# Nanobody substitutions against a Chloroflexota nucleotidyltransferase domain protein

The target is a polymerase beta nucleotidyltransferase domain-containing protein from Chloroflexota.

Target sequence: MKTALHLTPAELEVYRRAALVPVKRARSEIRARRLRAWRAARKAAKILKTEFGAKRVAVFGSLIHPALFHEKSDIDLAVWGLDGRTYFKAVSVLLDIDPVISVDLVAMEDARPALRKRIADCGM

Starting nanobody, numbered sequentially along the chain: QVQLQESGGGLVQAGGSLRLSCAASGRTISGYSVGWYRQAPGKERELVATIGSSGHTAYADSVRGRFTIARDNAKNTVYLQMNSLNPEDTAVYYCNALLYDEETPEHYEYWGQGTQVTVSS

Structure prediction before any mutation:
């Protein structure tokens, strides 16, 4: 057992600064992840529209709510105008949109009414 | 050219487990998205699970939490671990490999011949 209760003010300040660095770094990494996620979402929307014939694409979920976006957050996309087989291909292609951040793709023709309303009210 | 061969299907009692394998030959599939689809008699083929080249996965809601997809690029093989099977999982299971090239409108898609999974009650 070690008791070391005699620290100078300078030594205490070193501990305070060291304790704060991990929190500040984590916030910076979350902001960088959110920017990366937006770039990937725009790329995914372009692929959906130009290669798969989607009529409309919208982002929803934590990506449009910064306070809810965290270090493990992924991209939620809603898509209109894909049939079932085309939708499955799109899911498979979008798995590799980014090596770290994944996409959850919702076909709006199959979404429950509550989810459709939530996306319509809050989606971009 | 890629050839896909499924194996590991069979008859199993409800609650049991099976592990399907999709072995690829002719070309490495490490850059492909590889998925498992299934088709029951009289129904349309549906996606069960898929895994991207980066290791990201997606699952049908009906199998989430029970099935796990994994890839072993050194063996050029993709696996589907199926746990807690029920009779509704009875189908022919097909492996699919898909390569999308963003710089061209072309993509490559290959299908296996299928392996039967039958779950008895």
């Amino acid at each position: 057992m070690k008791t070391a209760l005699h620290l100078t003010p300078a030594e205490l300040e070193v501990y305070r600064r060291a304790a704060l660095v991990p929190v500040k770094r984590a916030r910076s990494e979350i902001r960088a992840r959110r920017l990366r996620a937006w770039r990937a979402a725009r790329k995914a929307a372009k692929i959906l529209k130009t290669e798969f014939g989607a009529k409309r694409v919208a982002v929803f979920g934590s990506l449009i709510h910064p306070a809810l976006f965290h270090e493990k957050s992924d991209i939620d996309l809603a898509v209109w105008g894909l049939d079932g087989r085309t939708y499955f291909k799109a899911v498979s292609v979008l798995l590799d949109i980014d090596p770290v951040i994944s996409v959850d793709l919702v076909a709006m023709e199959d979404a429950r009414p509550a989810l459709r309303k939530r996306i319509a009210d809050c989606g971009m | 050219q890629v050839q896909l061969q499924e194996s590991g299907g069979g008859l199993v009692q409800a609650g049991g487990s099976l592990r399907l394998s999709c072995a690829a030959s002719g070309r490495t599939i490490s850059g492909y998205s590889v998925g498992w689809y299934r088709q029951a008699p009289g129904k349309e083929r549906e996606l069960v699970a898929t895994i991207g080249s980066s290791g990201h996965t997606a699952y049908a809601d009906s199998v989430r939490g029970r099935f796990t997809i994994a890839r072993d690029n050194a063996k050029n093989t993709v696996y589907l671990q199926m746990n807690s099977l029920n009779p509704e999982d009875t189908a022919v299971y097909y492996c699919n490999a898909l390569l999308y090239d963003e710089e061209t409108p072309e993509h490559y898609e290959y299908w296996g011949q299928g392996t039967q999974v039958t779950v008895s009650s």

All structures and effects described here come from computation, and none is measured by experiment.

## Trial 1: Gly31 to Asn, Ala58 to His

With Asn31 and His58 installed, the nanobody is predicted to be a better binder than the starting design. In CDR2, Ala58 only grazes the target's Val91 and Leu95, whereas the larger histidine rests against Val91. Position 31, in CDR1, makes no steady contact as either residue, and the binder's Thr50 loses its hydrogen bond to target Ser92. The added packing may help, but neither substitution is tested alone. This variant becomes the parent, the best design so far.

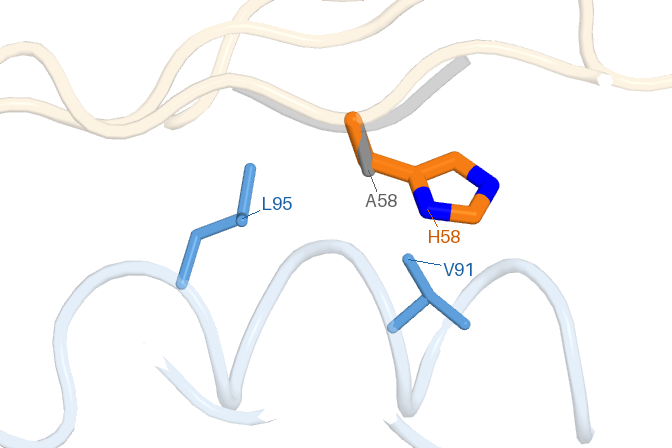
Ala58 to His beside target Val91 and Leu95, with the old side chain gray, the new one orange and target residues blue. Dashes in these pictures mark polar contacts in a single prediction; the discussion ignores those that don't recur across predictions.

## Trial 2: Ser33 to Ala, Ser54 to Ala, His56 to Ser

The binder takes Ala33, Ala54 and Ser56, and the predicted outcome is a steep decline, with no reliable pose. In the parent, Ser33 hydrogen-bonds to the target's Ser92 backbone and Asp96, while Ser54 bonds to Asp96 through its backbone and lies against Pro99. His56 packs against target Leu95, Pro99, Val100 and Ser102 and bonds to the backbone of Asp98 and Pro99. Losing two hydroxyls and this well-connected ring probably removes too much support. The parent stays.

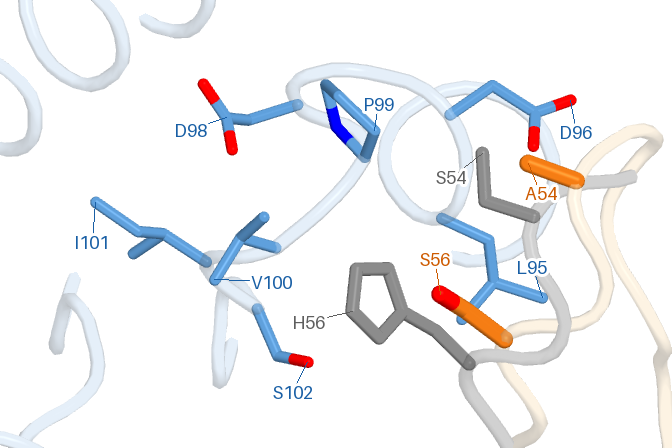
His56 to Ser and Ser54 to Ala near target Leu95, Asp96 and the stretch from Asp98 to Ser102.

## Trial 3: Gly52 to Arg, Ser54 to Lys, Tyr100 to Phe

The modelled effect of Arg52, Lys54 and Phe100 is strongly unfavorable, leaving the binder without a dependable placement. Gly52 sits just within reach of target Leu95 and Asp96, so long side chains here and at 54 may crowd the helix end. In CDR3, Tyr100 lies against target Ile47, Glu51 and Val93; phenylalanine keeps its ring but lacks its hydroxyl. None of the three is kept.

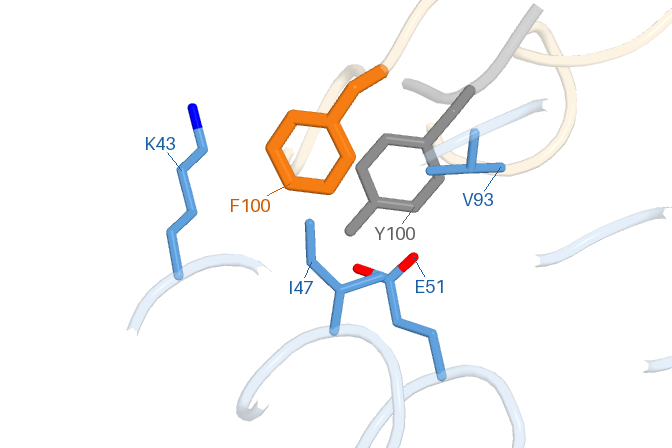
Tyr100 to Phe among target Lys43, Ile47, Glu51 and Val93.

## Trial 4: Ser53 to Asn, His56 to Met, His58 to Tyr

The prediction for Asn53, Met56 and Tyr58 is a large loss of binding, and no clear pose emerges. The parent's Ser53 holds target Asp96 through both backbone and side chain, a geometry asparagine may not reproduce. Methionine lacks the ring nitrogens with which His56 can bond to the target's loop backbone, and tyrosine adds bulk beside target Val91. The parent is retained.

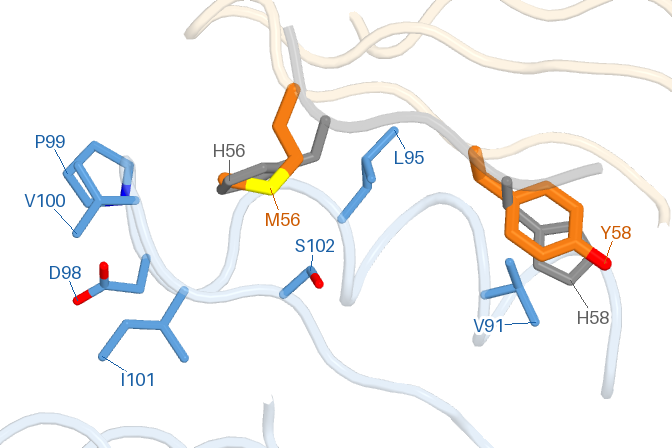
His56 to Met and His58 to Tyr beside target Val91, Leu95 and Asp98 through Ser102.

## Trial 5: Gly52 to Lys, Ser53 to Phe, Glu109 to Gln

Per the model, binding with Lys52, Phe53 and Gln109 moves far below the parent's, and the arrangement of the complex is uncertain. Two small CDR2 residues become large next to target Asp96, and Ser53's hydroxyl disappears. Glutamine also removes the charge behind CDR3 Glu109's salt bridge to target Lys89. These possible costs cannot be separated, and the variant is dropped.

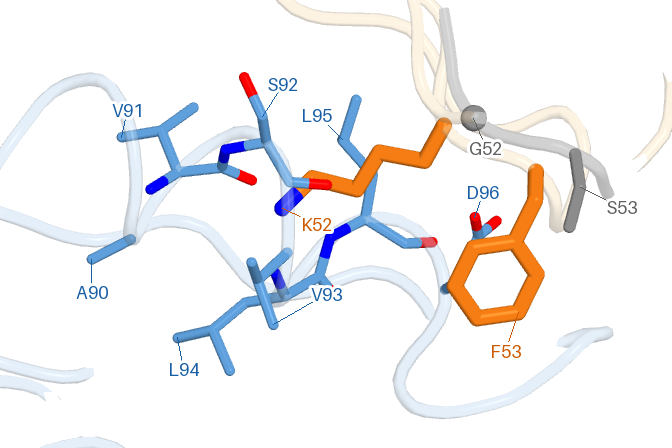
Gly52 to Lys and Ser53 to Phe, laid onto the parent's pose along target Ala90 through Asp96.

## Trial 6: Gly52 to Lys, Ser54 to Thr

Given Lys52 and Thr54, predicted binding drops sharply, with no trustworthy pose. Threonine keeps a hydroxyl but adds a branch where Ser54 meets target Asp96 and Pro99. Lysine might seem a good partner for Asp96, yet it replaces a glycine that may be needed for space or for the shape of CDR2. The parent is unchanged.

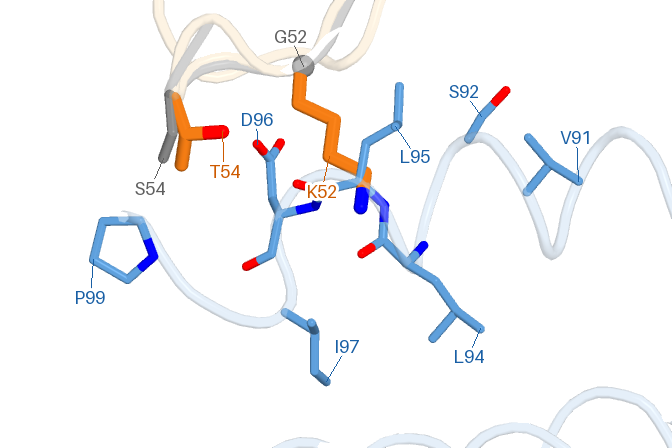
Gly52 to Lys and Ser54 to Thr on the parent's pose, near target Ser92, Leu95, Asp96 and Pro99.

## Trial 7: Asn31 to Gly, Tyr100 to Arg, Glu109 to Asp

With Gly31, Arg100 and Asp109 in place, the nanobody is expected to bind better than the parent. Arginine preserves tyrosine's packing against target Ile47, Glu51 and Val93 and adds a salt bridge to Glu51. Its long stem and charged tip suit a hydrophobic patch with an acidic edge. More of CDR3 engages too: Pro105 settles against target Glu51, and His107 bonds to Glu51 and packs against Phe52.

The shorter Asp109 gives up the salt bridge to target Lys89, and position 31 still has no steady contact. The new network around Glu51 plausibly outweighs the lost bridge, though the gain belongs to the set. All three substitutions pass into the new parent.

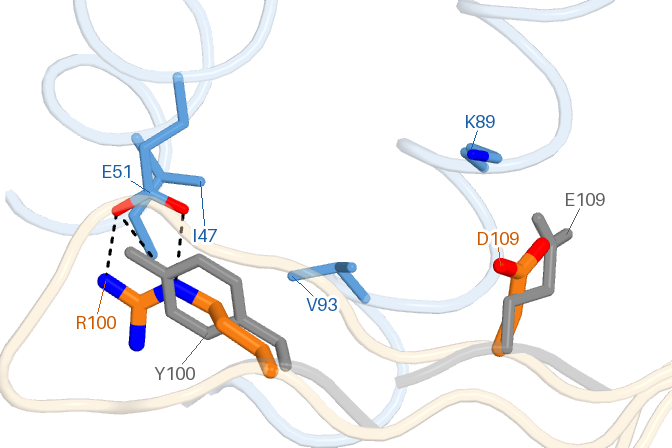
Tyr100 to Arg and Glu109 to Asp with target Ile47, Glu51, Lys89 and Val93.

## Trial 8: Ser33 to Thr, Ile51 to Phe, Arg100 to Val

The binder receives Thr33, Phe51 and Val100, and computed binding declines heavily, without a credible pose. Valine is short and cannot form Arg100's salt bridge to target Glu51. Threonine adds a methyl where Ser33 fits against target Ser92. The binder's Ile51 only brushes target Leu95, so a ring there might instead disturb the nanobody's own packing. The parent stands.

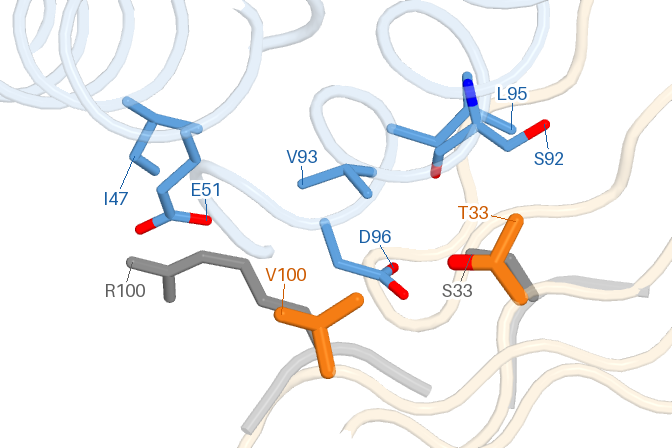
Arg100 to Val and Ser33 to Thr on the parent's pose, with target Ile47, Glu51, Ser92, Val93 and Asp96.

## Trial 9: His58 to Ala, Glu103 to Val

The predicted effect of Ala58 and Val103 is roughly neutral. Alanine gives up the packing on target Val91, only skimming it and Leu95, but the binder's Thr50 regains its bond to target Ser92 and His107 adds one to Lys89. Position 103, in CDR3, has no steady contact before or after. These exchanges may balance, which suggests His58 is dispensable in this background. The parent is kept.

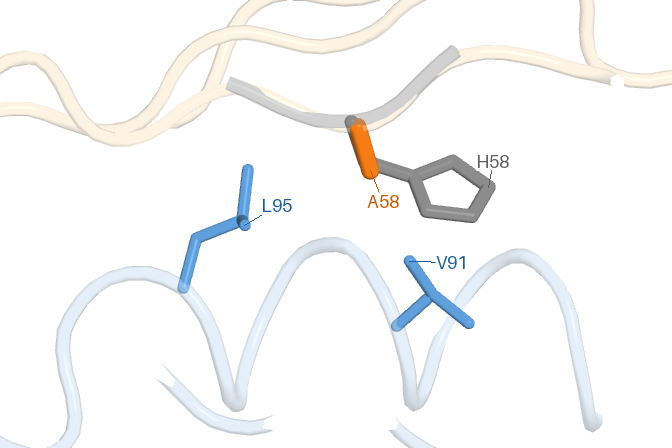
His58 to Ala beside target Val91 and Leu95.

## Trial 10: Gly52 to Glu, Ser53 to Trp, Arg100 to Phe

For Glu52, Trp53 and Phe100, the computed result is a large loss, and the binder finds no convincing position. Glutamate brings negative charge toward target Asp96, while tryptophan replaces the hydroxyl bonded to it with a bulky ring. Phenylalanine could cover target Ile47 and Val93 but cannot pair with Glu51. The variant is set aside.

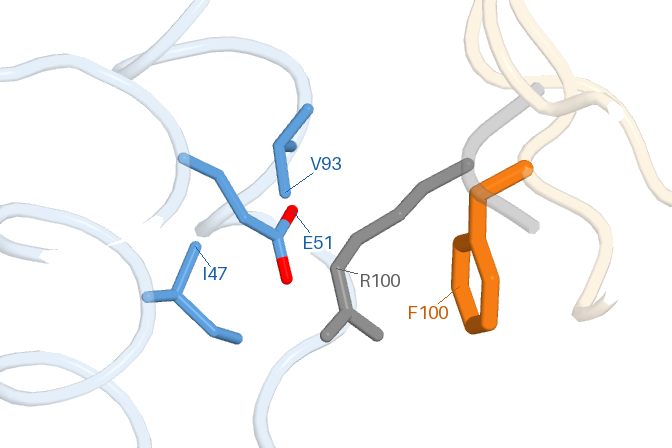
Arg100 to Phe on the parent's pose, near target Ile47, Glu51 and Val93.

## Trial 11: Thr50 to Arg, Leu98 to Phe

With Arg50 and Phe98, modelled binding moves steeply downward and the pose is unresolved. Thr50 of CDR2 rests on target Leu95, and Leu98 of CDR3 on target Lys89. Both replacements are larger, and arginine places charge beside a hydrophobic residue, so crowding or a poorly satisfied charge may be responsible. Neither is carried forward.

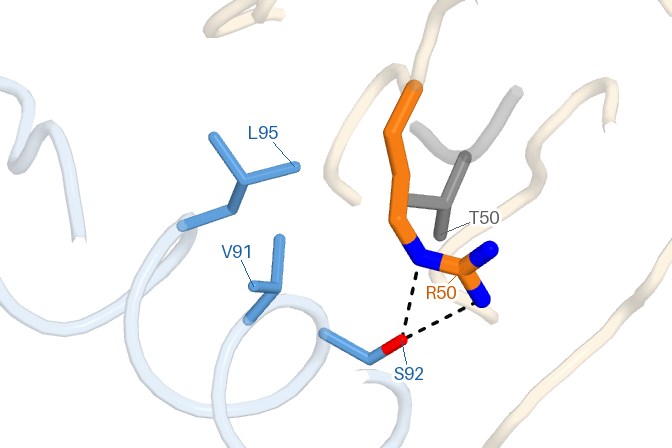
Thr50 to Arg near target Val91, Ser92 and Leu95.

## Trial 12: Ser53 to Phe, His58 to Asn, Asp109 to Asn

Given Phe53, Asn58 and Asn109, expected binding falls far, with no well-defined complex. The parent's Asp109 has no steady target contact, and His58's packing on target Val91 appears expendable in trial 9. That makes the loss of Ser53's side-chain bond to target Asp96 the likeliest cause, though it is not isolated. The parent remains.

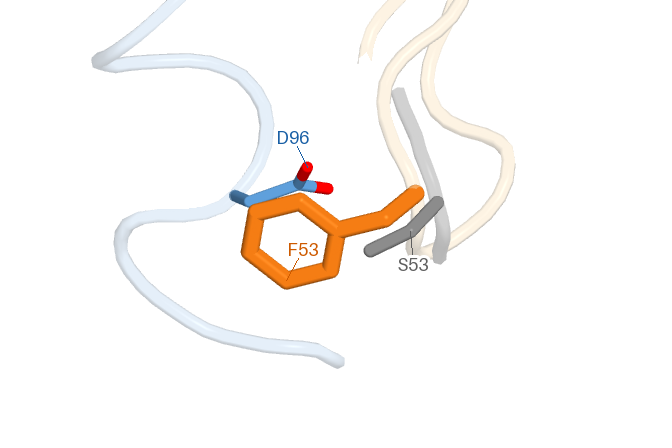
Ser53 to Phe, laid onto the parent's pose beside target Asp96.

## Trial 13: Ser53 to His, Arg100 to Trp

With His53 and Trp100 installed, the nanobody is predicted to be a much poorer binder. His53 keeps the backbone bond to target Asp96 but trades the side-chain bond for packing. Trp100 still covers target Ile47, Glu51 and Val93, yet the salt bridge is gone, as are the contacts of the binder's Pro105 and His107 with target Glu51 and Phe52. Packing apparently cannot replace these polar interactions, and the parent stays.

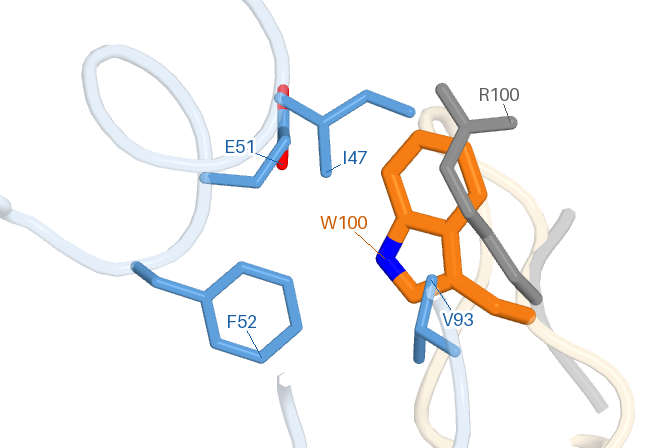
Arg100 to Trp among target Ile47, Glu51, Phe52 and Val93.

## Trial 14: Ser54 to Asp, Arg100 to Leu, His107 to Thr

Introducing Asp54, Leu100 and Thr107 brings a severe predicted decline, and no pose can be trusted. Both binder side chains that make polar contacts with target Glu51 are replaced, and threonine lacks the ring that His107 sets against target Phe52. Asp54 may also be repelled by target Asp96. None is retained.

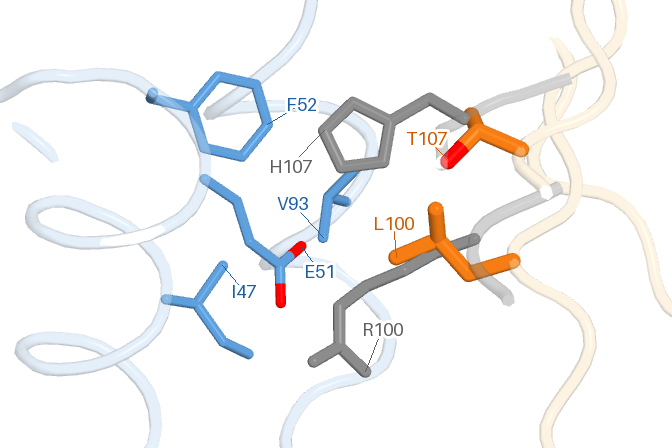
Arg100 to Leu and His107 to Thr on the parent's pose, with target Ile47, Glu51, Phe52 and Val93.

## Trial 15: Thr50 to Ile, Gly52 to Asn, Ser53 to Gly

The computed effect of Ile50, Asn52 and Gly53 is highly unfavorable, with the binder's placement in doubt. Isoleucine could in principle suit target Leu95, which Thr50 touches. However, Ser53's hydroxyl is no longer available to target Asp96, and shifting the glycine along by one position may reshape CDR2. The parent is unchanged.

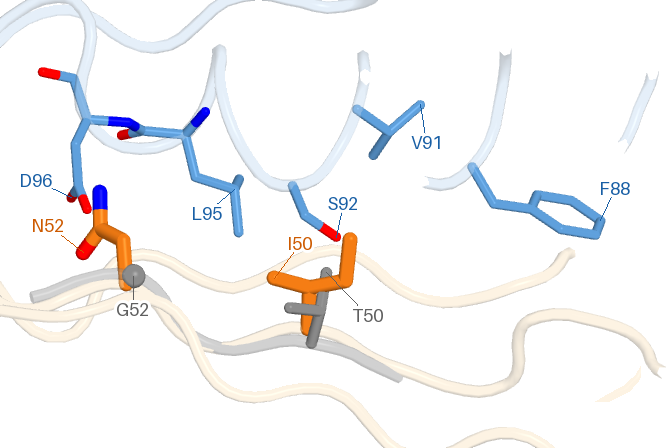
Thr50 to Ile and Gly52 to Asn on the parent's pose, near target Phe88, Val91, Ser92, Leu95 and Asp96.

## Trial 16: Ile51 to Val, Asp109 to Leu

The prediction for Val51 and Leu109 is a large loss, with no dependable pose. The contacts do not explain it, since the binder's Ile51 hardly reaches target Leu95 and Asp109 has no steady partner. An indirect effect on loop conformation is possible. Neither substitution is kept.

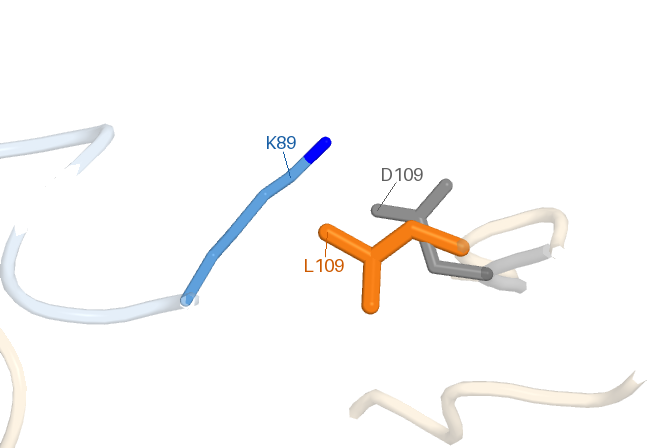
Asp109 to Leu, laid onto the parent's pose near target Lys89.

## Trial 17: Ser53 to Gly, Asp109 to Ala

Per the model, binding with Gly53 and Ala109 moves far downward. Glycine retains the backbone bond to target Asp96 but loses the side-chain bond. Position 109 remains out of steady contact, yet CDR3's contacts shift: Arg100 leaves target Ile47 and Val93, and Pro105 leaves Glu51. New packing of the binder's Leu98 on target Ser92 and His107 on Val93 apparently does not compensate. The parent stands.

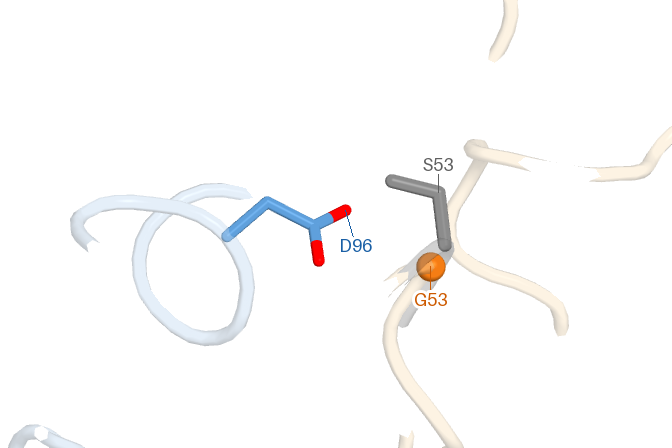
Ser53 to Gly beside target Asp96.

## The best design and what the target favors

The best design is the variant from trial 7: QVQLQESGGGLVQAGGSLRLSCAASGRTISGYSVGWYRQAPGKERELVATIGSSGHTHYADSVRGRFTIARDNAKNTVYLQMNSLNPEDTAVYYCNALLRDEETPEHYDYWGQGTQVTVSS

It differs from the start by Ala58 to His, Tyr100 to Arg and Glu109 to Asp. It is predicted to bind far better, with moderate confidence in the modelled interface.

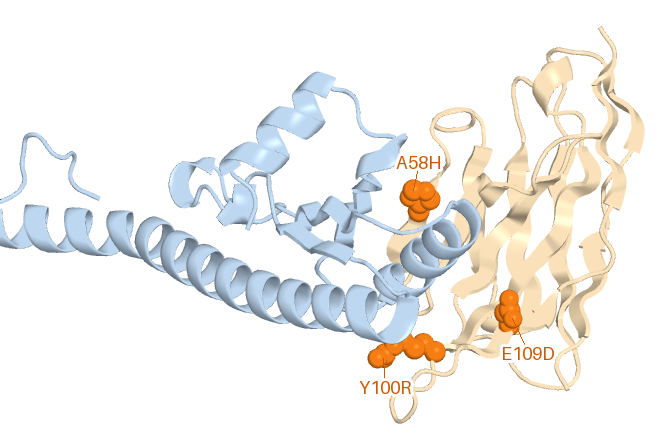
The whole final complex, with the target pale blue, the binder pale orange and side chains that differ from the start as orange spheres.

The predictions favor small polar residues facing target Ser92 and Asp96: serines at binder positions 33, 53 and 54, with glycine at 52. They favor His56 to combine packing and backbone hydrogen bonds at the target's Asp98 to Val100 loop. In CDR3, the preferred arrangement is Arg100 lying across target Ile47 and Val93 and pairing with Glu51, supported by Pro105 and His107.

The binder's Thr50 and Leu98 supply compact packing on target Leu95 and Lys89. Framework Tyr37, Glu46 and Leu47 cover target Phe88 and are never varied. Binder positions 31, 58 and 103 appear more tolerant, and the salt bridge from 109 to target Lys89 is not required.

The predictions argue against bulk or charge at binder positions 52 to 54, removal of Ser53's hydroxyl, and hydrophobic replacements for Arg100. Positions 51 and 109 call for caution despite their sparse contacts. Every trial combines substitutions, so each single-position preference remains an inference.